# Editing a nanobody against bacterial acylphosphatase

The target was a bacterial acylphosphatase: MKHLAIQVTGKVQGVFYRASTVEKARALGLKGFVQNEPDGSVYIEAEGDDSALQSLLDWCRQGPPHARVSDVTSTEGPLQNFPDFKQRR

The starting nanobody, numbered sequentially along its chain, was: QLQLVESGGGLVQAGGSLRLSCTASGSTFAMGWFRQGPGKEREFVAVIFVNNGKTYYVDSVKGRFTISRDNAKNTLYLQMNSLKSEDTAVYYCAAVKKSGGQGYAYWGKGTRVTVSS

This is the structural model for those sequences.
Amino acid sequence: MKHLAIQVTGKVQGVFYRASTVEKARALGLKGFVQNEPDGSVYIEAEGDDSALQSLLDWCRQGPPHARVSDVTSTEGPLQNFPDFKQRR
Amino acid sequence: QLQLVESGGGLVQAGGSLRLSCTASGSTFAMGWFRQGPGKEREFVAVIFVNNGKTYYVDSVKGRFTISRDNAKNTLYLQMNSLKSEDTAVYYCAAVKKSGGQGYAYWGKGTRVTVSS
Repeated sequence: MKHLAIQVTGKVQGVFYRASTVEKARALGLKGFVQNEPDGSVYIEAEGDDSALQSLLDWCRQGPPHARVSDVTSTEGPLQNFPDFKQRR
Repeated sequence: QLQLVESGGGLVQAGGSLRLSCTASGSTFAMGWFRQGPGKEREFVAVIFVNNGKTYYVDSVKGRFTISRDNAKNTLYLQMNSLKSEDTAVYYCAAVKKSGGQGYAYWGKGTRVTVSS
């Protein structure tokens, strides 16, 4: 059980990135959230097992069909024990 | 490339306070503090995420330590209050580079903090 913070940059807002992230993370059994940032990036915190987190990171580089992902950056953080995976702002 | 320079370590009595600083030479996604006590593995202390300001701490320092950042100076701080002998360690500034980084790839040389009783 680990916690990742993830930043995704590129053409990633206004292309259903957040909704697609919720769908993908829930399918992987991950908990956490996804939100848009004022700088145009998407910010994700996700918690779960190592293989599910790696699968989410791999998916983030592709994103939904209309996204143009430039970069995916991540690091570990302490567990927050999120109860579900939600889209935030 | 990305350089991190710490300062502010020293000798302080238990119950006292210190403020550590770390200046970064480039853009970061996250900056954090880690510490290594005598004979121990390096451990996470605190992190701040640059774009949204979120902070997280290891449980043993919650309520006593505060991480913060001055965006204009690209400087990370750790305010350490109510210091205990268990806080004695070399404190390292660490960073996740903003572009393509996975985990803390950049580290300062450390600043020593000694808490005496």

Every structure and every effect on binding described here came from a computational prediction, not a measurement.

1. Tyr56Trp, at the end of the binder's CDR2 loop, was predicted to be harmful. The tyrosine had hydrogen-bonded to target Glu45 and rested against Pro78 and Gln80. Tryptophan kept Pro78 but shifted toward target His3, Ala5 and Gly77. Binder Lys54 picked up a salt bridge to Glu45, apparently too little to compensate, and the starting design remained the baseline.

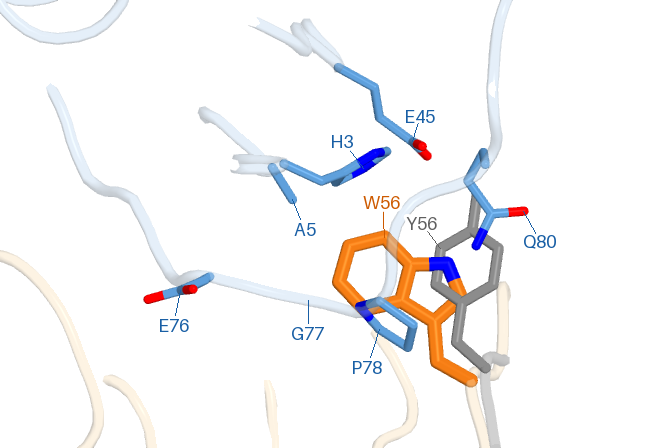
Tyr56Trp with the old side chain in gray, the new one in orange and target residues, including His3, Glu45 and Pro78, in blue. Dashes in these pictures mark polar contacts in a single prediction; the text follows the consensus of the predictions, so the two can differ.

2. With Phe49Asn, at the start of CDR2, computed binding went down sharply. The phenyl ring had covered Ala5 and Thr75 on the target's strands, whereas asparagine only grazed target Tyr43. A small polar side chain probably left this patch poorly filled.

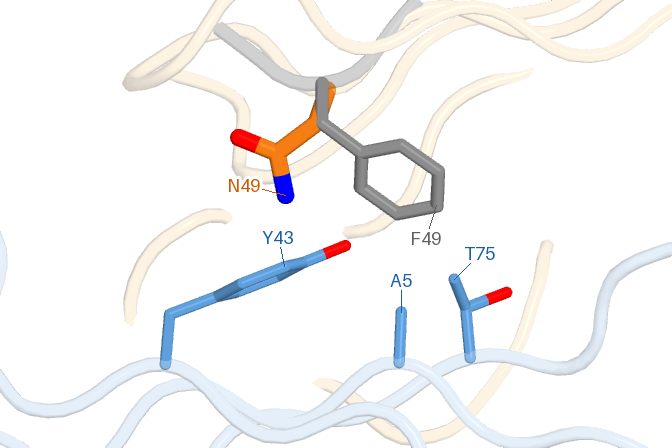
Phe49Asn beside target Ala5, Tyr43 and Thr75.

3. Phe29Tyr, in CDR1, had a strongly negative predicted effect. Phenylalanine had nestled among target Ala5, Ile6, Gln7, Tyr43, Thr73 and Ser74. The variant could not be placed reliably on the target, so its contacts are unknown, but this snug site may have no room for an added hydroxyl.

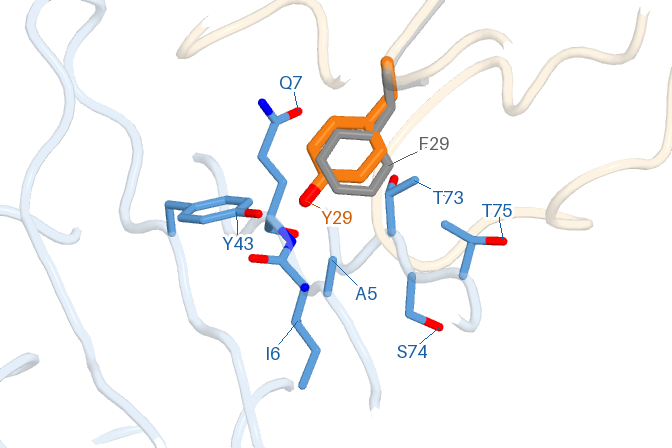
Phe29Tyr laid onto the baseline's pose, with target Ala5, Gln7, Tyr43 and Thr73.

4. Tyr56Val was predicted to be very harmful, and no dependable binding arrangement emerged. Valine is short and nonpolar, so it could not offer tyrosine's hydrogen bond to target Glu45 and would probably struggle to span Pro78 and Gln80.

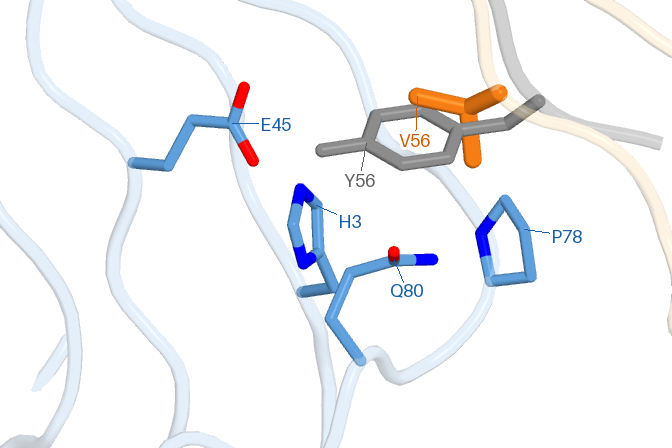
Tyr56Val near target His3, Glu45, Pro78 and Gln80.

5. For Lys54Arg + Tyr56Arg, the predicted effect was negative. Binder Arg56 replaced the hydrogen bond to target Glu45 with a salt bridge and still lay against Pro78 and Gln80. In CDR2, Arg54 kept the lysine's contact with target Tyr43 and added Phe33, but came close to the positive charge of target Arg88. Repulsion may have contributed, though this variant could not separate the edits.

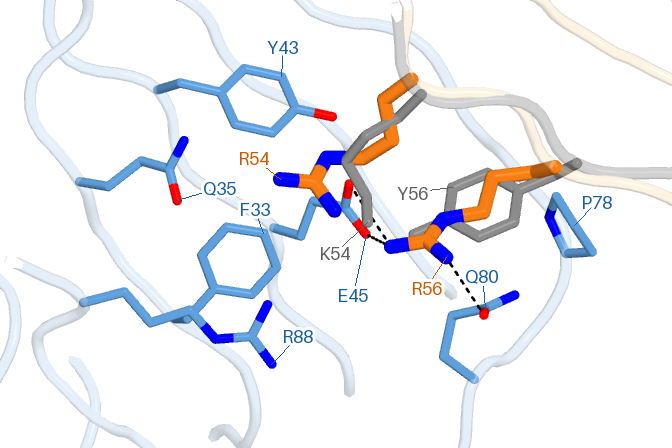
Lys54Arg + Tyr56Arg among target Phe33, Tyr43, Glu45 and Arg88.

6. Asn52Arg, in CDR2, made computed binding go up. Asparagine had simply leaned on target Tyr43. The longer arginine lay along target Gln35 and Glu37, hydrogen-bonded to the backbone of Asn36 and formed a salt bridge with Glu37, while binder Lys54 gained a salt bridge to target Glu45. Reach and positive charge seemed to suit this acidic spot, and the variant became the baseline.

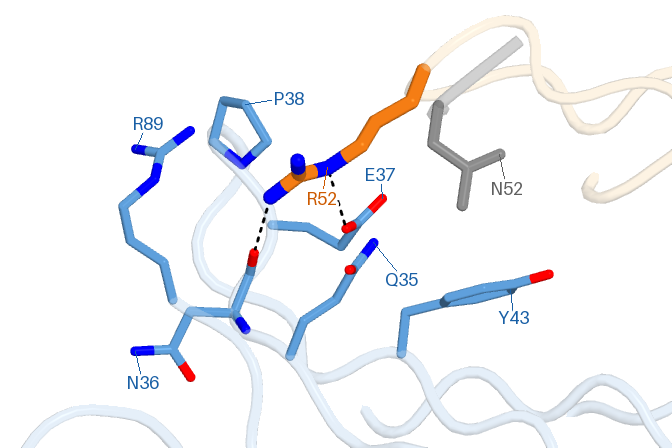
Asn52Arg with target Gln35, Asn36, Glu37 and Tyr43.

7. Tyr56Leu had a large negative predicted effect and left the binder's position uncertain. Leucine is larger than valine but equally unable to hydrogen-bond to target Glu45, suggesting that hydrophobic bulk could not stand in for the tyrosine.

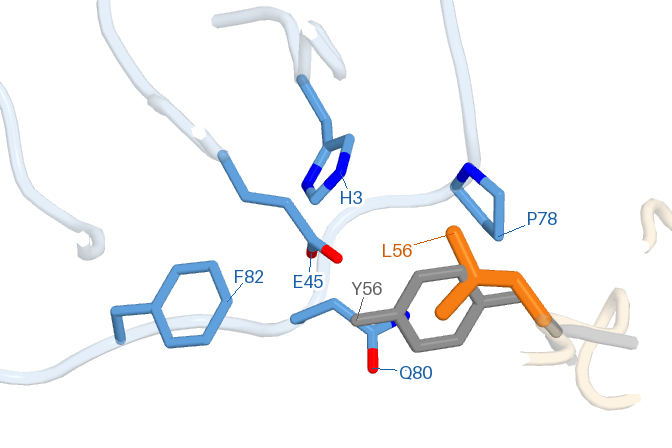
Tyr56Leu near target Glu45, Pro78, Gln80 and Phe82.

8. Phe49Tyr was predicted to be helpful. The ring stayed on target Ala5 and exchanged its contact with Thr75 for one with Tyr43. The new hydroxyl showed no hydrogen bond, so the gain may have come from better seating of the aromatic ring, which asparagine had lacked altogether. Tyr49 joined Arg52 in the baseline.

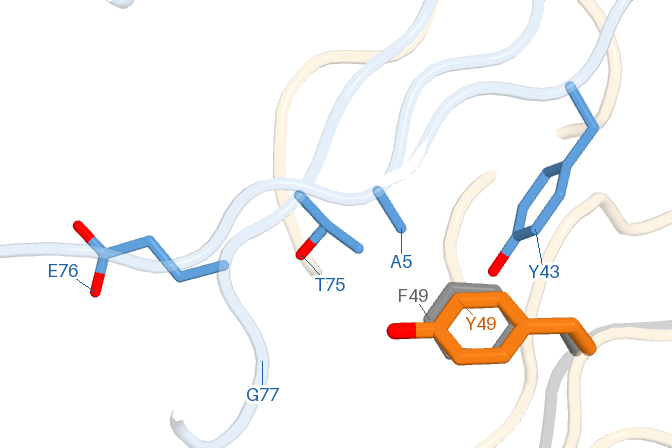
Phe49Tyr beside target Ala5, Tyr43 and Thr75.

9. With Phe29Tyr + Arg52Asp, computed binding went far down, and the model found no convincing placement. Aspartate put a negative charge where the binder's arginine had paired with target Glu37, which would be expected to repel. However, Phe29Tyr had been very damaging alone, so the aspartate's share was unclear.

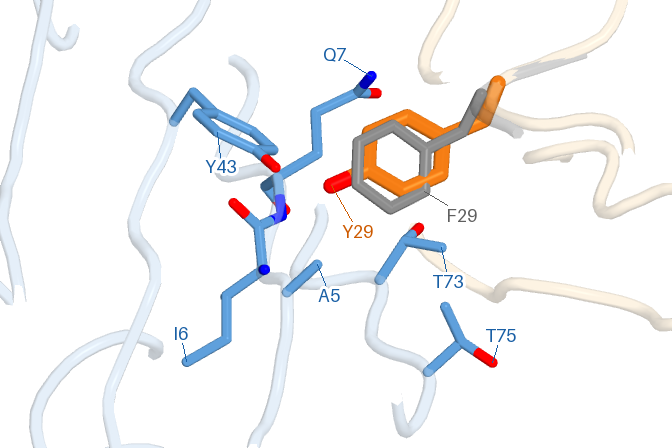
Phe29Tyr overlaid on the baseline's pose, among target Ala5, Ile6, Gln7, Tyr43 and Thr73.

10. Phe29Asp + Tyr49Arg was predicted to be highly harmful, with no trustworthy complex to inspect. Both binder rings had rested on target Ala5 and Tyr43. Replacing them with charged groups probably sacrificed packing and made this uncharged patch costly to bury, although neither edit was tested alone.

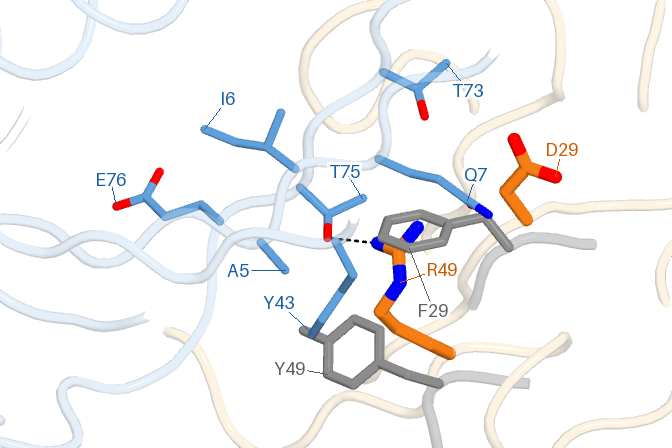
Phe29Asp + Tyr49Arg with target Ala5, Gln7, Tyr43 and Thr75.

11. The predicted effect of Lys54Arg + Ser99Thr was positive. Binder Arg54 kept the lysine's salt bridge to target Glu45 and added packing on Phe33 and a hydrogen bond to Gln35, although target Arg88 remained close. In CDR3, Thr99 settled against target Asp71, which serine had only brushed, and the backbones of binder Lys98 and Gly101 gained hydrogen bonds to target Thr73. Either edit could have supplied the benefit, and both entered the baseline.

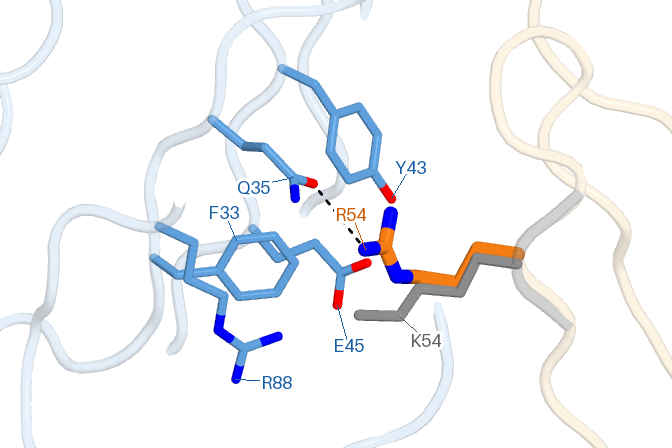
Lys54Arg among target Phe33, Gln35, Glu45 and Arg88.

12. Asn51Ser + Tyr56Asn sent computed binding steeply down. In CDR2, Ser51 traded a hydrogen bond to target Asp39 for bonds to Gln35 and Glu37, while binder Arg52 stopped packing against Glu37. Binder Asn56 touched target Pro78 and hydrogen-bonded to Gln80 but did not reach Glu45. The new polar contacts apparently could not make up for those lost.

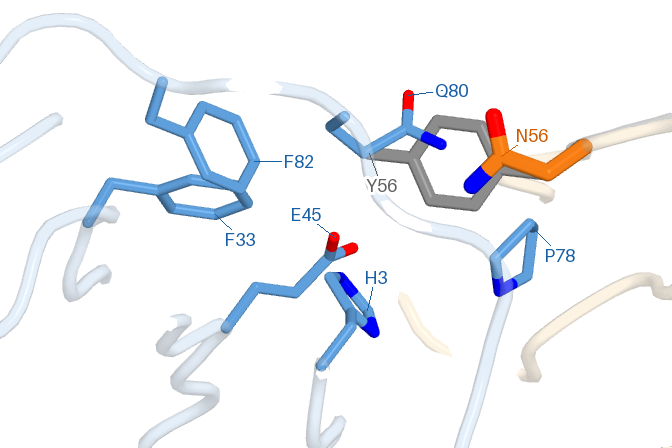
Tyr56Asn near target Glu45, Pro78 and Gln80.

13. Gly100Ala + Tyr104Asn, both in CDR3, had a strongly negative predicted effect. Alanine lost the glycine's backbone hydrogen bonds to target Asp71 and Thr73, and asparagine lost the tyrosine's packing on target Thr75. Binder Gly101 also let go of target Thr73 and Ser74. The added methyl, the missing ring or both may have loosened the loop from this strand.

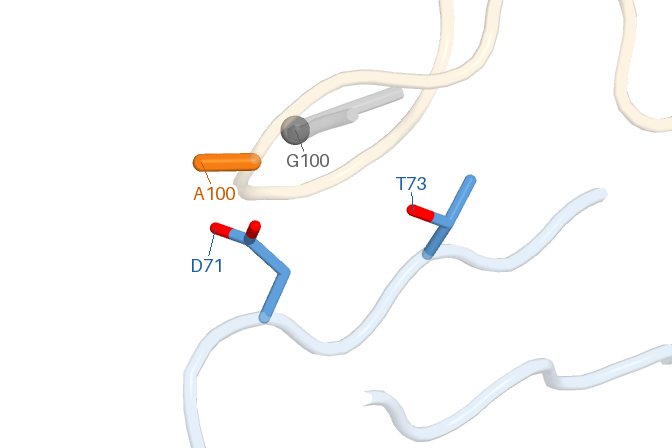
Gly100Ala beside target Asp71 and Thr73.

14. Arg54Asn + Gly100Tyr was predicted to be very harmful, and the binding geometry was left in doubt. Asparagine lacks the charge that had tied binder Arg54 to target Glu45. Tyrosine added bulk where the CDR3 backbone had closely approached target Asp71 and Thr73. Either change could plausibly have disrupted the fit.

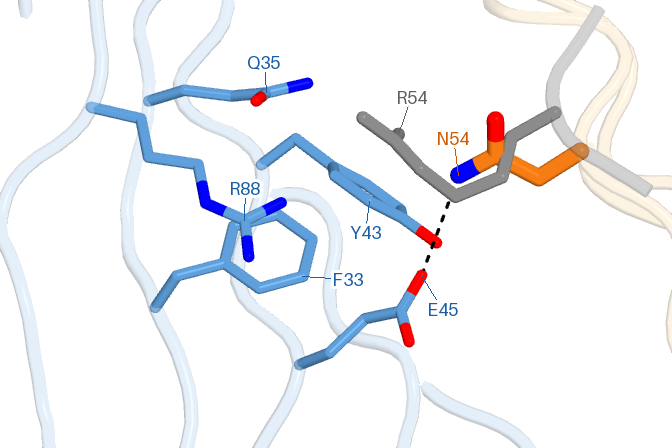
Arg54Asn with target Phe33, Gln35, Glu45 and Arg88.

15. With Tyr56Asn alone, computed binding went down heavily. Asparagine again touched target Pro78 and hydrogen-bonded to Gln80, giving up the tyrosine's bond to Glu45. This edit was therefore enough for a large loss without Asn51Ser, supporting the idea that position 56 needed a polar group able to reach the glutamate.

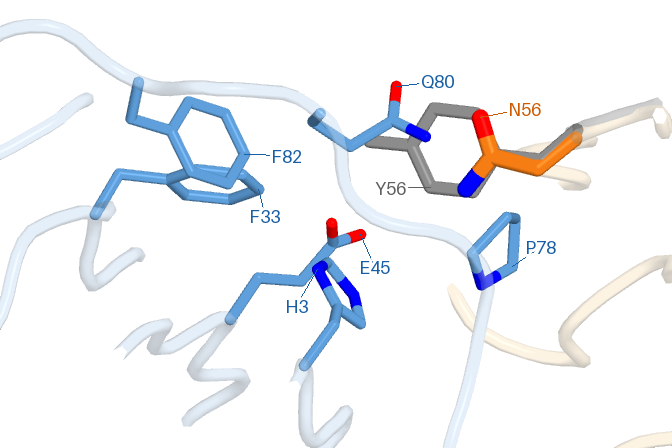
Tyr56Asn among target His3, Phe33, Glu45, Pro78 and Gln80.

16. Val96Ala, near the base of CDR3, had a negative predicted effect. Valine had pressed against target Thr75, while alanine hardly reached it. Binder Tyr49 and Gly101 found new hydrogen bonds to target Thr75 and Val72, respectively, but CDR3 lost contacts with target Asp71 and Thr73. Valine's branched side chain may have helped hold the loop in place.

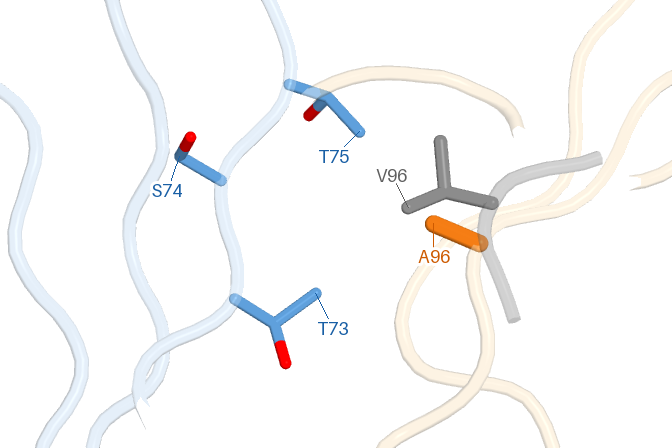
Val96Ala beside target Thr73, Ser74 and Thr75.

17. Tyr56Arg was predicted to be harmless, leaving computed binding about level. Binder Arg56 formed a salt bridge to target Glu45 and preserved the packing on Pro78 and Gln80. Binder Arg54 switched from target Glu45 to Glu37 and was no longer near Arg88. That rearrangement might explain why these arginines were tolerated here but not in variant 5, though the baselines also differed. With no gain, the baseline kept Tyr56.

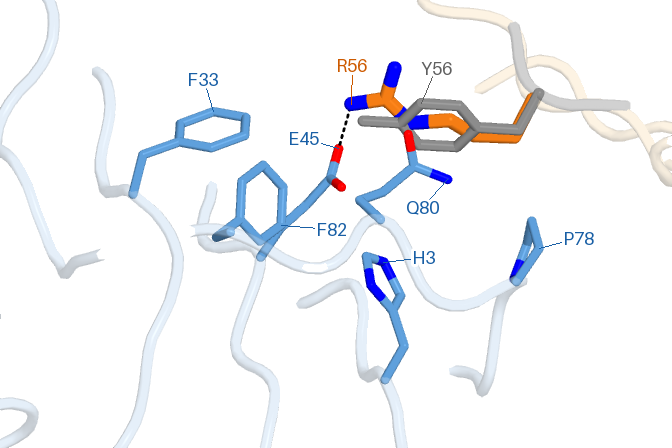
Tyr56Arg near target Phe33, Glu45, Pro78 and Gln80.

18. For Gln102Asp + Gly103Leu, in CDR3, the predicted effect was strongly negative. Binder position 102 made only glancing contact before and after. Leu103 kept the backbone hydrogen bond to target Ser74 and added packing on Glu76, so the local contacts did not explain the drop. A shift in the loop may have mattered, since binder Thr99 lost its contact with target Asp71 and Gly101 its bond to target Thr73.

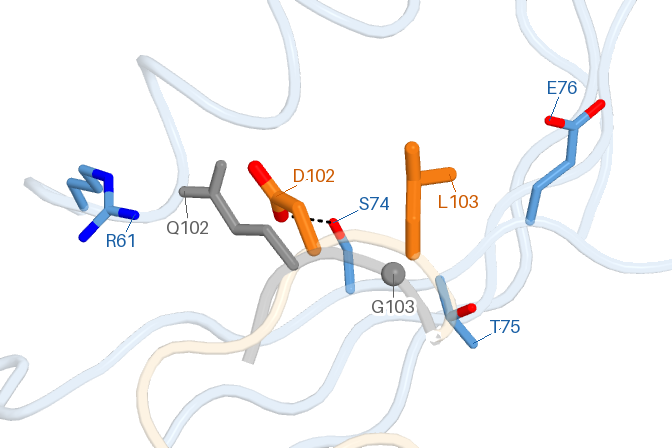
Gln102Asp + Gly103Leu with target Arg61, Ser74, Thr75 and Glu76.

The best design was variant 11, carrying Phe49Tyr + Asn52Arg + Lys54Arg + Ser99Thr. Its computed binding was far above that of the start, and its interface was predicted with confidence.

Its sequence was: QLQLVESGGGLVQAGGSLRLSCTASGSTFAMGWFRQGPGKEREFVAVIYVNRGRTYYVDSVKGRFTISRDNAKNTLYLQMNSLKSEDTAVYYCAAVKKTGGQGYAYWGKGTRVTVSS

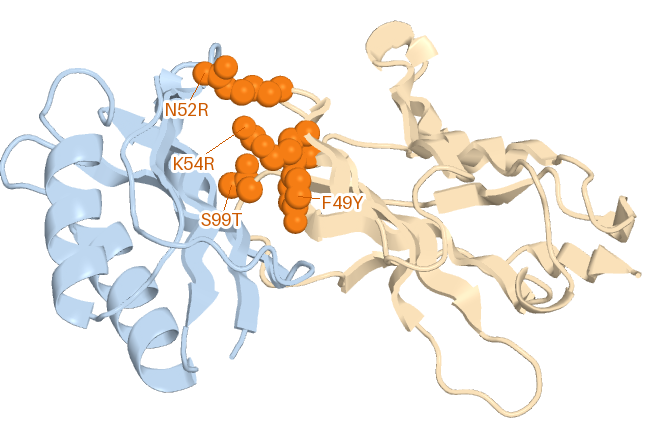
The whole final complex, with the target in pale blue, the binder in pale orange and the side chains that differ from the start as orange spheres.

Against this target, the predictions favored aromatic rings over the patch around its Ala5 and Tyr43: phenylalanine at binder position 29, where even tyrosine was poorly tolerated, and tyrosine ahead of phenylalanine at 49. Variants with small polar or charged residues there fared badly.

Around target Glu37 and Glu45, they favored long side chains that donate hydrogen bonds. Arginine at binder position 52 helped by itself, while arginine at 54 was part of a gain only alongside Thr99. Position 56 did best with tyrosine, or in the final background arginine, each of which engaged target Glu45 while lying on Pro78 and Gln80. Tryptophan, valine, leucine and asparagine all lowered computed binding there.

Along the target strand from Asp71 to Thr75, the predictions favored a close-fitting CDR3 held by backbone hydrogen bonds, with binder Val96 and Tyr104 against target Thr75. They argued against shrinking Val96 and, less directly because those edits came paired with others, against replacing Tyr104 or adding side chains at Gly100 and Gly103.